Side-chain changes in a nanobody designed against a Hahella protein

The target was the protein required for attachment to host cells from Hahella, possibly a single domain of it.

Target sequence: MTTWVLAADTTHARLFSCDTPKGALQELETLTHPINRLMEQKIVSDRNGGMMNGSGNHSYGEADRKKHEEVERFAKRVNERLNEGLNKKQYDKLYILSEPTFLGVLRRQMNSNVRHCVAAEVDKNLTVHPVKDIRGHLPDYL

Starting nanobody, numbered sequentially rather than by an antibody scheme: QVQLVESGGGLVQVGGSLRLSCVVSGSTLIFPLMGWYRQAPGKRREMVADIVIGEPPNYAGSVKGRFTISRDNAKKTSYLQMNNVKPEDTGVYYCRLGFGGPYWGQGTQVTVSS

Backbone model:
Amino acid sequence: MTTWVLAADTTHARLFSCDTPKGALQELETLTHPINRLMEQKIVSDRNGGMMNGSGNHSYGEADRKKHEEVERFAKRVNERLNEGLNKKQYDKLYILSEPTFLGVLRRQMNSNVRHCVAAEVDKNLTVHPVKDIRGHLPDYL
Amino acid sequence: QVQLVESGGGLVQVGGSLRLSCVVSGSTLIFPLMGWYRQAPGKRREMVADIVIGEPPNYAGSVKGRFTISRDNAKKTSYLQMNNVKPEDTGVYYCRLGFGGPYWGQGTQVTVSS
Repeated sequence: MTTWVLAADTTHARLFSCDTPKGALQELETLTHPINRLMEQKIVSDRNGGMMNGSGNHSYGEADRKKHEEVERFAKRVNERLNEGLNKKQYDKLYILSEPTFLGVLRRQMNSNVRHCVAAEVDKNLTVHPVKDIRGHLPDYL
Repeated sequence: QVQLVESGGGLVQVGGSLRLSCVVSGSTLIFPLMGWYRQAPGKRREMVADIVIGEPPNYAGSVKGRFTISRDNAKKTSYLQMNNVKPEDTGVYYCRLGFGGPYWGQGTQVTVSS
């Protein structure tokens, strides 16, 4: 039996495995969404570069919609990876720790086979935390 | 430590109604699956109903149309509404959390009498 653990937010998804119920997590990979980083760079540039003029509310609404669409796209990538792992029989059980909004997006897009492997969830953003802190938010017996 | 507390069991007349509750405490975890099982004397424990976040409820054929499962995620509680109960519904009702996990309640007795 192998357990997978996902720690995610809108920009990063860290994937871990644990081969024993009480064992430590081993990091498998990290998925990163490049466009969300580019949007962050644009926001910083806009702050440094000057004022917003004209139809700022309209432009602001468009930016929020595009950001939401990219979050949806990233969640799709994450769900596809979870589905791939399940199809390859790389895990039997899954725990998800995620920023609350992103958790909702993940949950909505998740197919039933993966969903039925999710033993429990934690609605906290722990993506920047050390692996031992992430492990500490999960049950002692996985 | 995850704890499950069932309540609402007791004696009910044939054709009557009863509502069972299962409250999850001792954990901040969110459990996508909440379910109810039952065991009559001398029989195996059987699934009655379960509900997964984001999916329609699932029912055993023997209770479909009479029982309704629901959940309140904010209160970490699942409910089993038992309507039009029959003598064969008599047994100990257990709540369960999570796929494949060991999280079972202590059980609550339901006795259907004429």

All structures and changes in binding were computed from predicted interfaces, not measured.

1. Together, I53V, E55D and F99L made the nanobody stick less tightly in the prediction. In the starting template, CDR2 residue Ile53 lay against target Arg107, and Glu55 formed a salt bridge with target Arg115 and a hydrogen bond with His116. Phe99 in CDR3 also touched that histidine. All three replacements were smaller and may have lacked reach, but the variant could not be placed reliably.

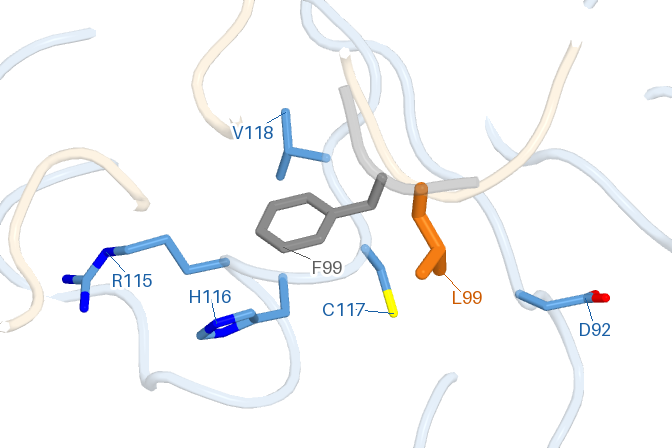
F99L near target Arg115, His116 and Cys117, with the old side chain gray, the new one orange and target residues blue. The close-ups each come from a single predicted structure, whose polar contacts are dashed; the description keeps to bonds found in a majority of the models.

2. As a variant of the template, V52I with I53L and F99L was a weaker predicted binder. In CDR2, Ile52 kept the valine's contact with target Arg115 and added His116, while Leu53 still met Arg107. Leu99 shifted from target His116 to Cys117. Binder Pro32 also gained target Ala120, and Glu55 hydrogen-bonded to target Ser112. These contacts did not explain the decline.

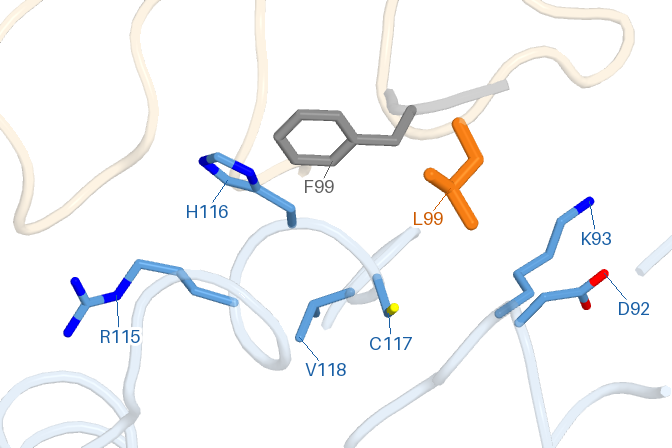
F99L with target Arg115, His116, Cys117 and Val118.

3. The modelled interaction of the E55Y variant lost much of its strength against the template, and no dependable binding position emerged. Tyrosine is bulky and uncharged, so it could not reproduce the glutamate's salt bridge with target Arg115. It may also have fitted poorly beside target His116.

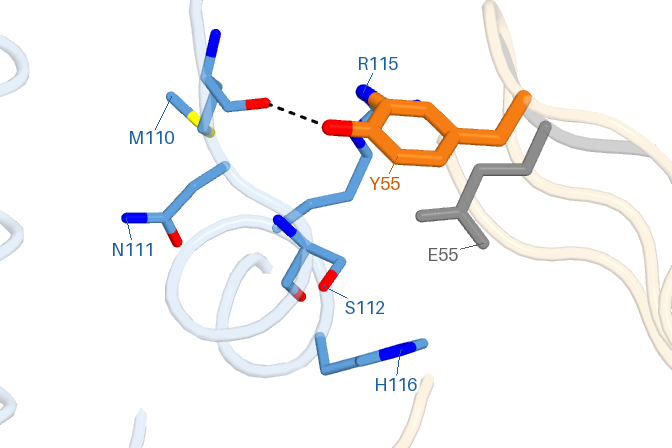
E55Y with target Ser112, Arg115 and His116.

4. When P32G was introduced, the predicted complex was weaker. Pro32 in CDR1 had rested against target Val118 and Glu121. Glycine removed both that nonpolar surface and the ring's restraint on the backbone. Either loss could have mattered, although the variant's position was too uncertain to inspect.

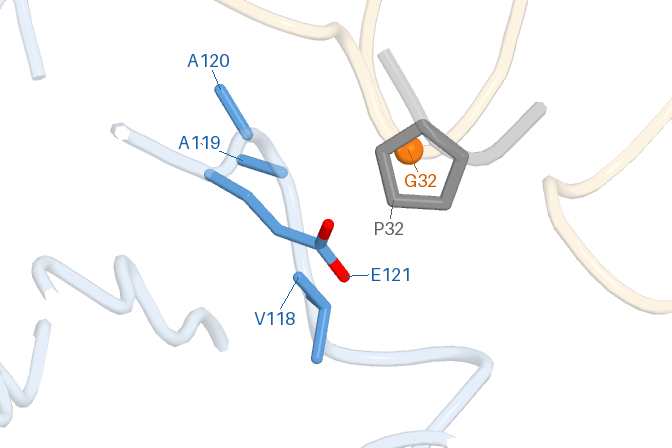
P32G with target Val118, Ala120 and Glu121.

5. With T28R, I30H and Y103M, predicted affinity worsened sharply, and the complex could not be modelled with confidence. Thr28 in CDR1 had only grazed target Glu121, as Tyr103 in CDR3 had target Pro139. Ile30 was more engaged, forming a backbone-to-backbone hydrogen bond with target Glu121 and lying against Glu121 and Asp123. Its replacement was a plausible cause, but was not isolated.

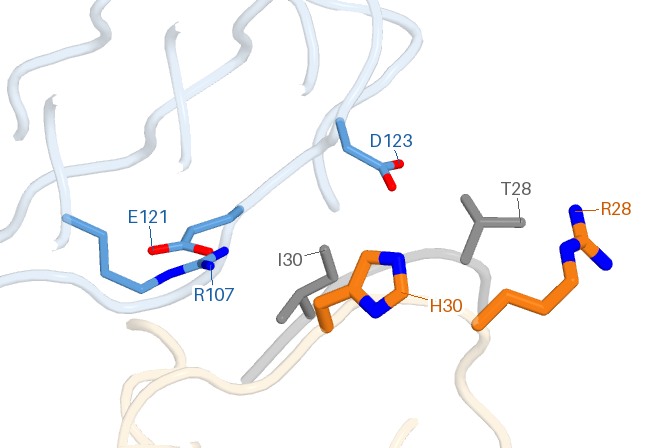
I30H and T28R with target Arg107, Glu121 and Asp123.

6. The combination of L29F, F31S and E55R made the nanobody stick far less tightly in the model, with no reliable placement. In CDR1, Leu29 had covered target Ala120 and Pro139, and Phe31 had also met Ala120. The changes enlarged the first side chain, made the second small and polar, and put a positive charge where Glu55 had paired with target Arg115. Any of these could have contributed.

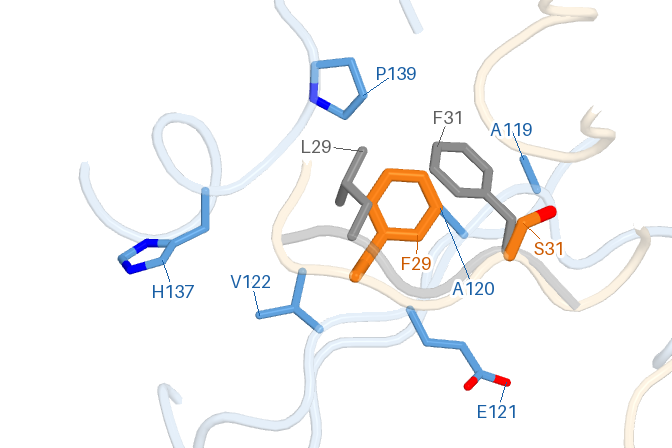
L29F and F31S, overlaid on the template's pose, with target Ala120, Glu121 and Pro139.

7. The variant carrying L29I, F99Q and Y103F was a much weaker predicted binder than the template. Isoleucine altered the branching of the side chain facing target Ala120 and Pro139, glutamine replaced the ring against target His116, and residue 103 lost its hydroxyl near target Pro139. The resulting pose was uncertain, and the effects could not be separated.

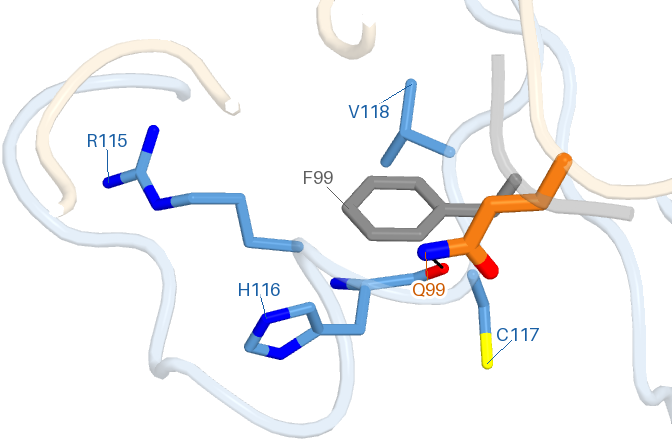
F99Q with target Arg115, His116 and Val118.

8. With V52I, F99G and P102G, the computed interaction gained strength over the template. Ile52 retained the contact with target Arg115. Residue 99 gave up its ring contact with target His116 and instead hydrogen-bonded, backbone to backbone, with Val118. Binder Gly100 formed the same kind of bond with target His116, which Leu33 now touched as well. Residue 102 had no consistent target contact before or after. The glycines probably let CDR3 approach the target backbone, although no single change could be credited. This variant became the template.

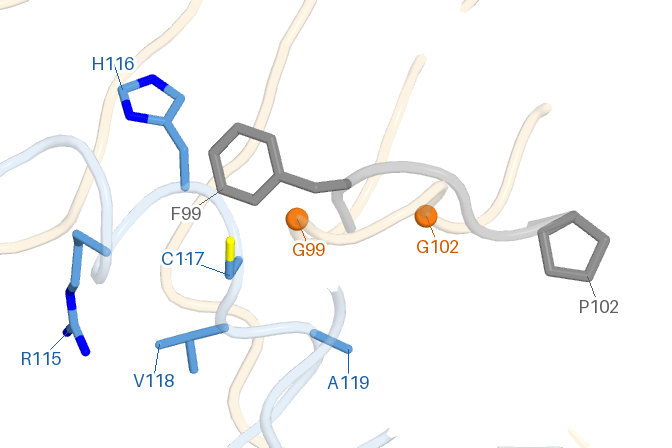
F99G and P102G with target His116, Cys117 and Val118.

9. When P32R, I53V and E55L were introduced, the modelled complex was far weaker and had no trustworthy pose. In this template, Ile53 and Glu55 only brushed target Arg107 and Arg115, respectively, whereas Pro32 still sat against target Val118 and Glu121. A long, charged arginine may have suited that site poorly, but it was not tested alone.

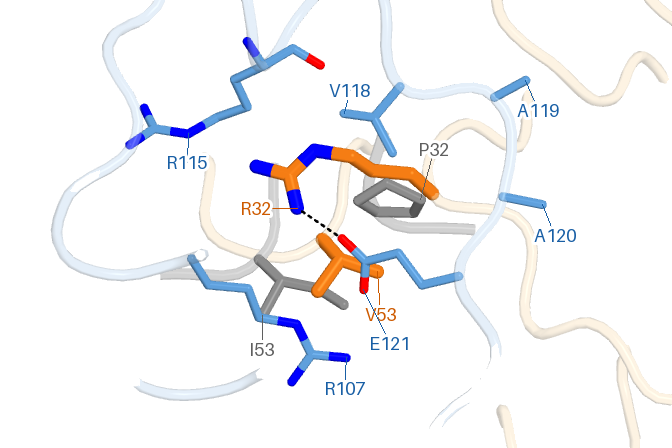
P32R and I53V with target Arg107, Val118 and Glu121.

10. With Y103Q, predicted affinity was roughly maintained. Tyr103 had lightly touched target Tyr95, Pro139 and Tyr141, while glutamine made no lasting contact. The backbone hydrogen bonds shifted, that of binder Gly99 from target Val118 to His116 and that of Gly100 from His116 to Asp92. Binder Pro32 also gained target Ala120. The tyrosine appeared to contribute little, or the rearrangement made up for its loss. The template was kept.

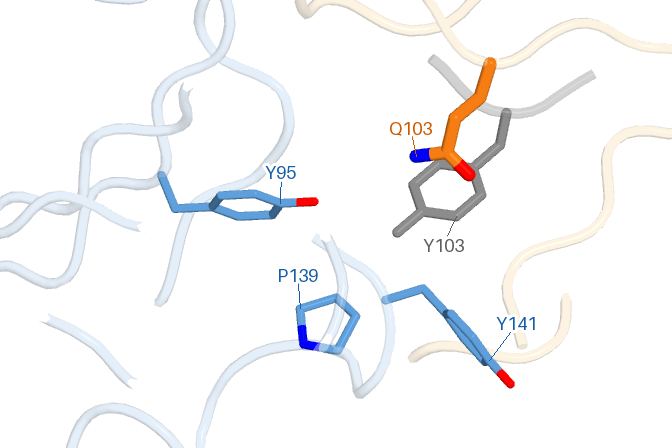
Y103Q with target Tyr95, Pro139 and Tyr141.

11. In combination, F31G, P32A and Y103D made the nanobody stick much less tightly in the prediction, leaving its position unresolved. The CDR1 changes removed the rings that had met target Ala120, Val118 and Glu121, and aspartate placed a charge near the largely nonpolar surface of target Tyr95, Pro139 and Tyr141. Reduced nonpolar contact was a likely, though unconfirmed, explanation.

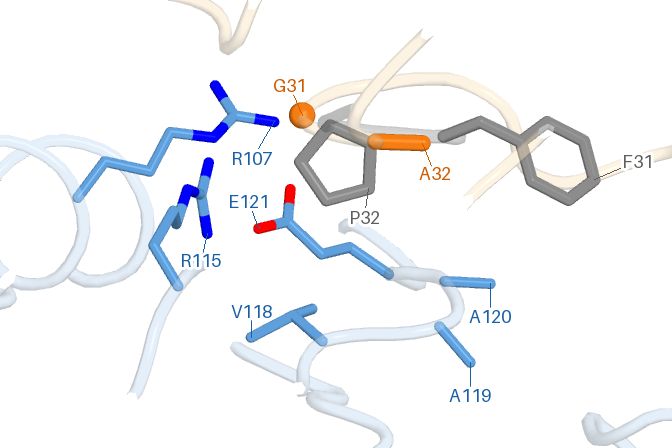
P32A and F31G, overlaid on the template's pose, with target Val118, Ala120 and Glu121.

12. The I30Y variant was a weaker predicted binder than the template. Tyr30 preserved the backbone hydrogen bond and side-chain contact with target Glu121 but lost Asp123. Binder Leu33 also left target His116, while Glu55 gained a hydrogen bond to target Ser112. The branched isoleucine appeared to fit this site better than the larger, flat ring.

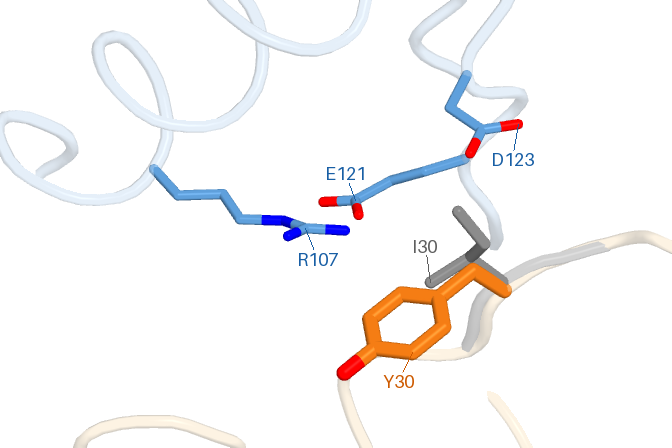
I30Y with target Arg107, Glu121 and Asp123.

13. The predicted interaction of the G99T variant lost considerable strength. Thr99 only skimmed target Lys93 and the stretch from His116 to Ala119. The backbone hydrogen bonds from binder residue 99 to target Val118 and from Gly100 to target His116 both disappeared, as did the contact of Leu33 with that histidine. New hydrogen bonds from binder Glu55 to target Ser112 and His116 did not compensate. The added side chain probably obstructed the close approach of the backbones.

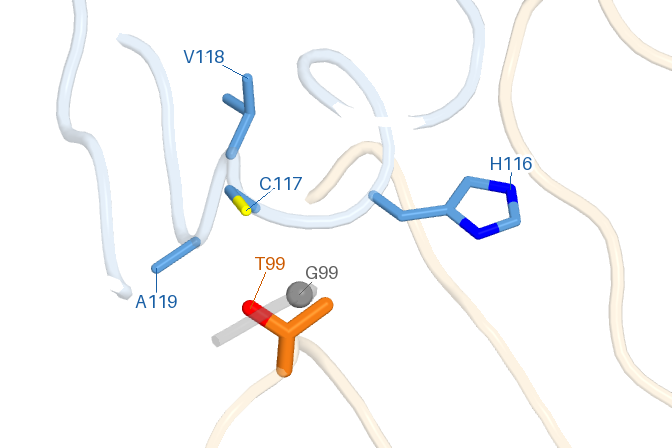
G99T with target His116, Cys117, Val118 and Ala119.

14. When I30S, L33F and G98A were introduced, the computed complex was much weaker and could not be positioned reliably. Serine removed most of the side chain lying against target Glu121 and Asp123. Phenylalanine added bulk beside target His116, and alanine added a methyl group where Gly98 had just reached target Val118 and Ala119. Lost contact and crowding were both possible causes.

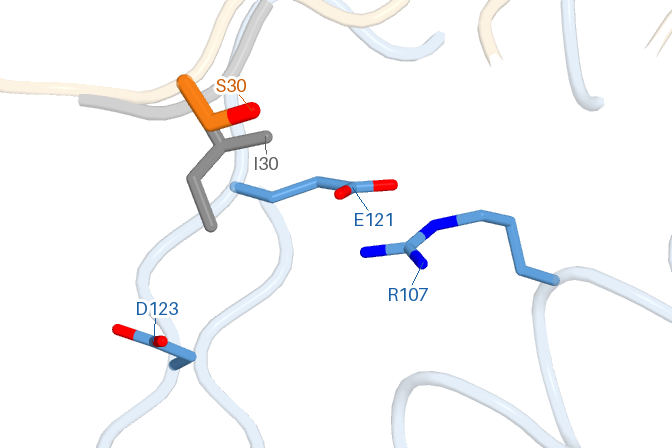
I30S with target Arg107, Glu121 and Asp123.

15. With Y103F, predicted affinity improved. Where tyrosine had made only glancing contacts, Phe103 settled against target Tyr95 and Pro139, although binder Leu33 lost target His116. Removing the hydroxyl probably let the ring sit more closely on this nonpolar patch. The same change had been part of variant 7, suggesting that the loss there arose from its companions or the earlier template. This variant became the template.

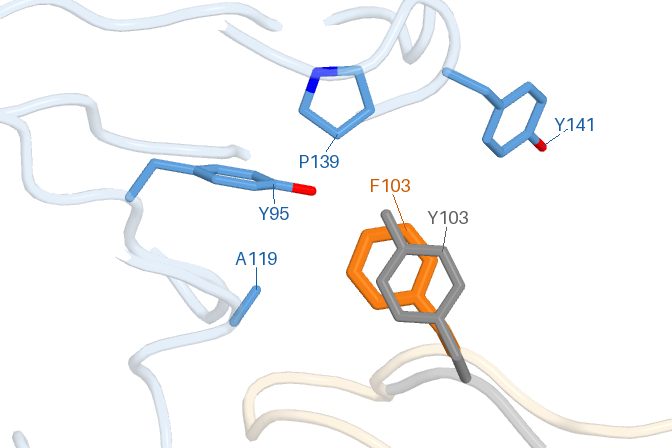
Y103F with target Tyr95, Pro139 and Tyr141.

16. The G99N change made the nanobody stick far less tightly in the model. Asn99 hydrogen-bonded to the backbone of target His116, and binder Pro32 gained target Ala120. However, the backbone bonds from residue 99 to target Val118 and from binder Gly100 to target His116 were both lost. As with threonine, a side chain here appeared incompatible with that pairing.

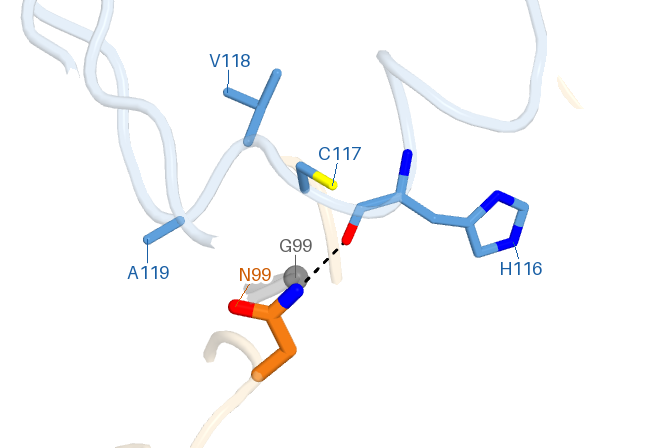
G99N with target His116, Cys117 and Val118.

17. The variant with I52A, E55D and G99N was a much weaker predicted binder than the template. Ala52 kept target Arg115 but lost His116, while Asp55 preserved the salt bridge that Glu55 made with Arg115 in this template. Asn99 made only slight contact with target Lys93 and His116, and both CDR3 backbone bonds were again absent. Binder Pro32 gained target Ala120, and binder Leu33 and Asp50 gained target His116, the latter by a hydrogen bond. Given variant 16, G99N could have accounted for much of the decline.

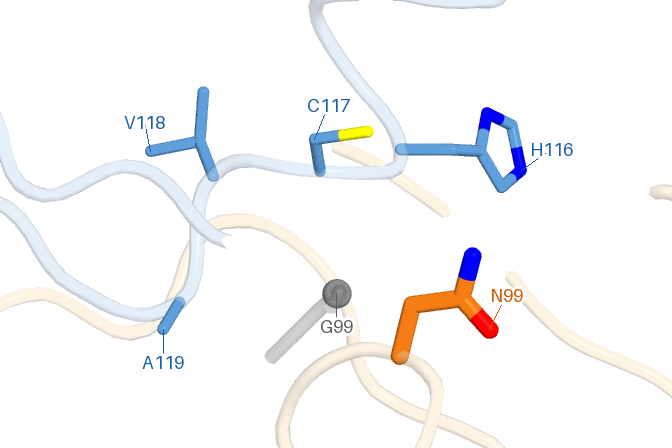
G99N with target His116, Val118 and Ala119.

The best design was variant 15, which carried V52I, F99G, P102G and Y103F. Its predicted binding was far better than that of the starting nanobody, and its interface was modelled with moderate confidence.

Final sequence: QVQLVESGGGLVQVGGSLRLSCVVSGSTLIFPLMGWYRQAPGKRREMVADIIIGEPPNYAGSVKGRFTISRDNAKKTSYLQMNNVKPEDTGVYYCRLGGGGGFWGQGTQVTVSS

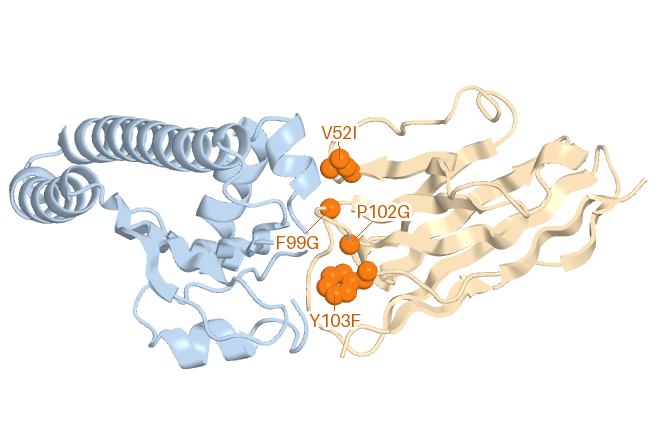
The final complex, with the target pale blue, the binder pale orange and the side chains that differ from the start as orange spheres.

Overall, the predictions favored a binder that followed the target from Arg115 to Asp123, combining backbone hydrogen bonds with nonpolar contact. In CDR3, they favored glycine at 99, allowing Gly99 and Gly100 to pair with the backbone of target Val118 and His116, and phenylalanine at 103 against target Tyr95 and Pro139. In CDR1, branched Ile30 suited target Glu121 and Asp123, and rigid Pro32 suited Val118 and Glu121. Hydrophobic Leu29 and Phe31 covered target Ala120, although neither was changed alone. In CDR2, the favored arrangement was an aliphatic residue at 52 and an acidic one at 55, both facing target Arg115. Ile52 and Gly102 were retained without separate evidence of benefit. The changes to avoid, according to the predictions, were a side chain at 99 such as threonine or asparagine, tyrosine at 30 or 55, and loss of the proline at 32.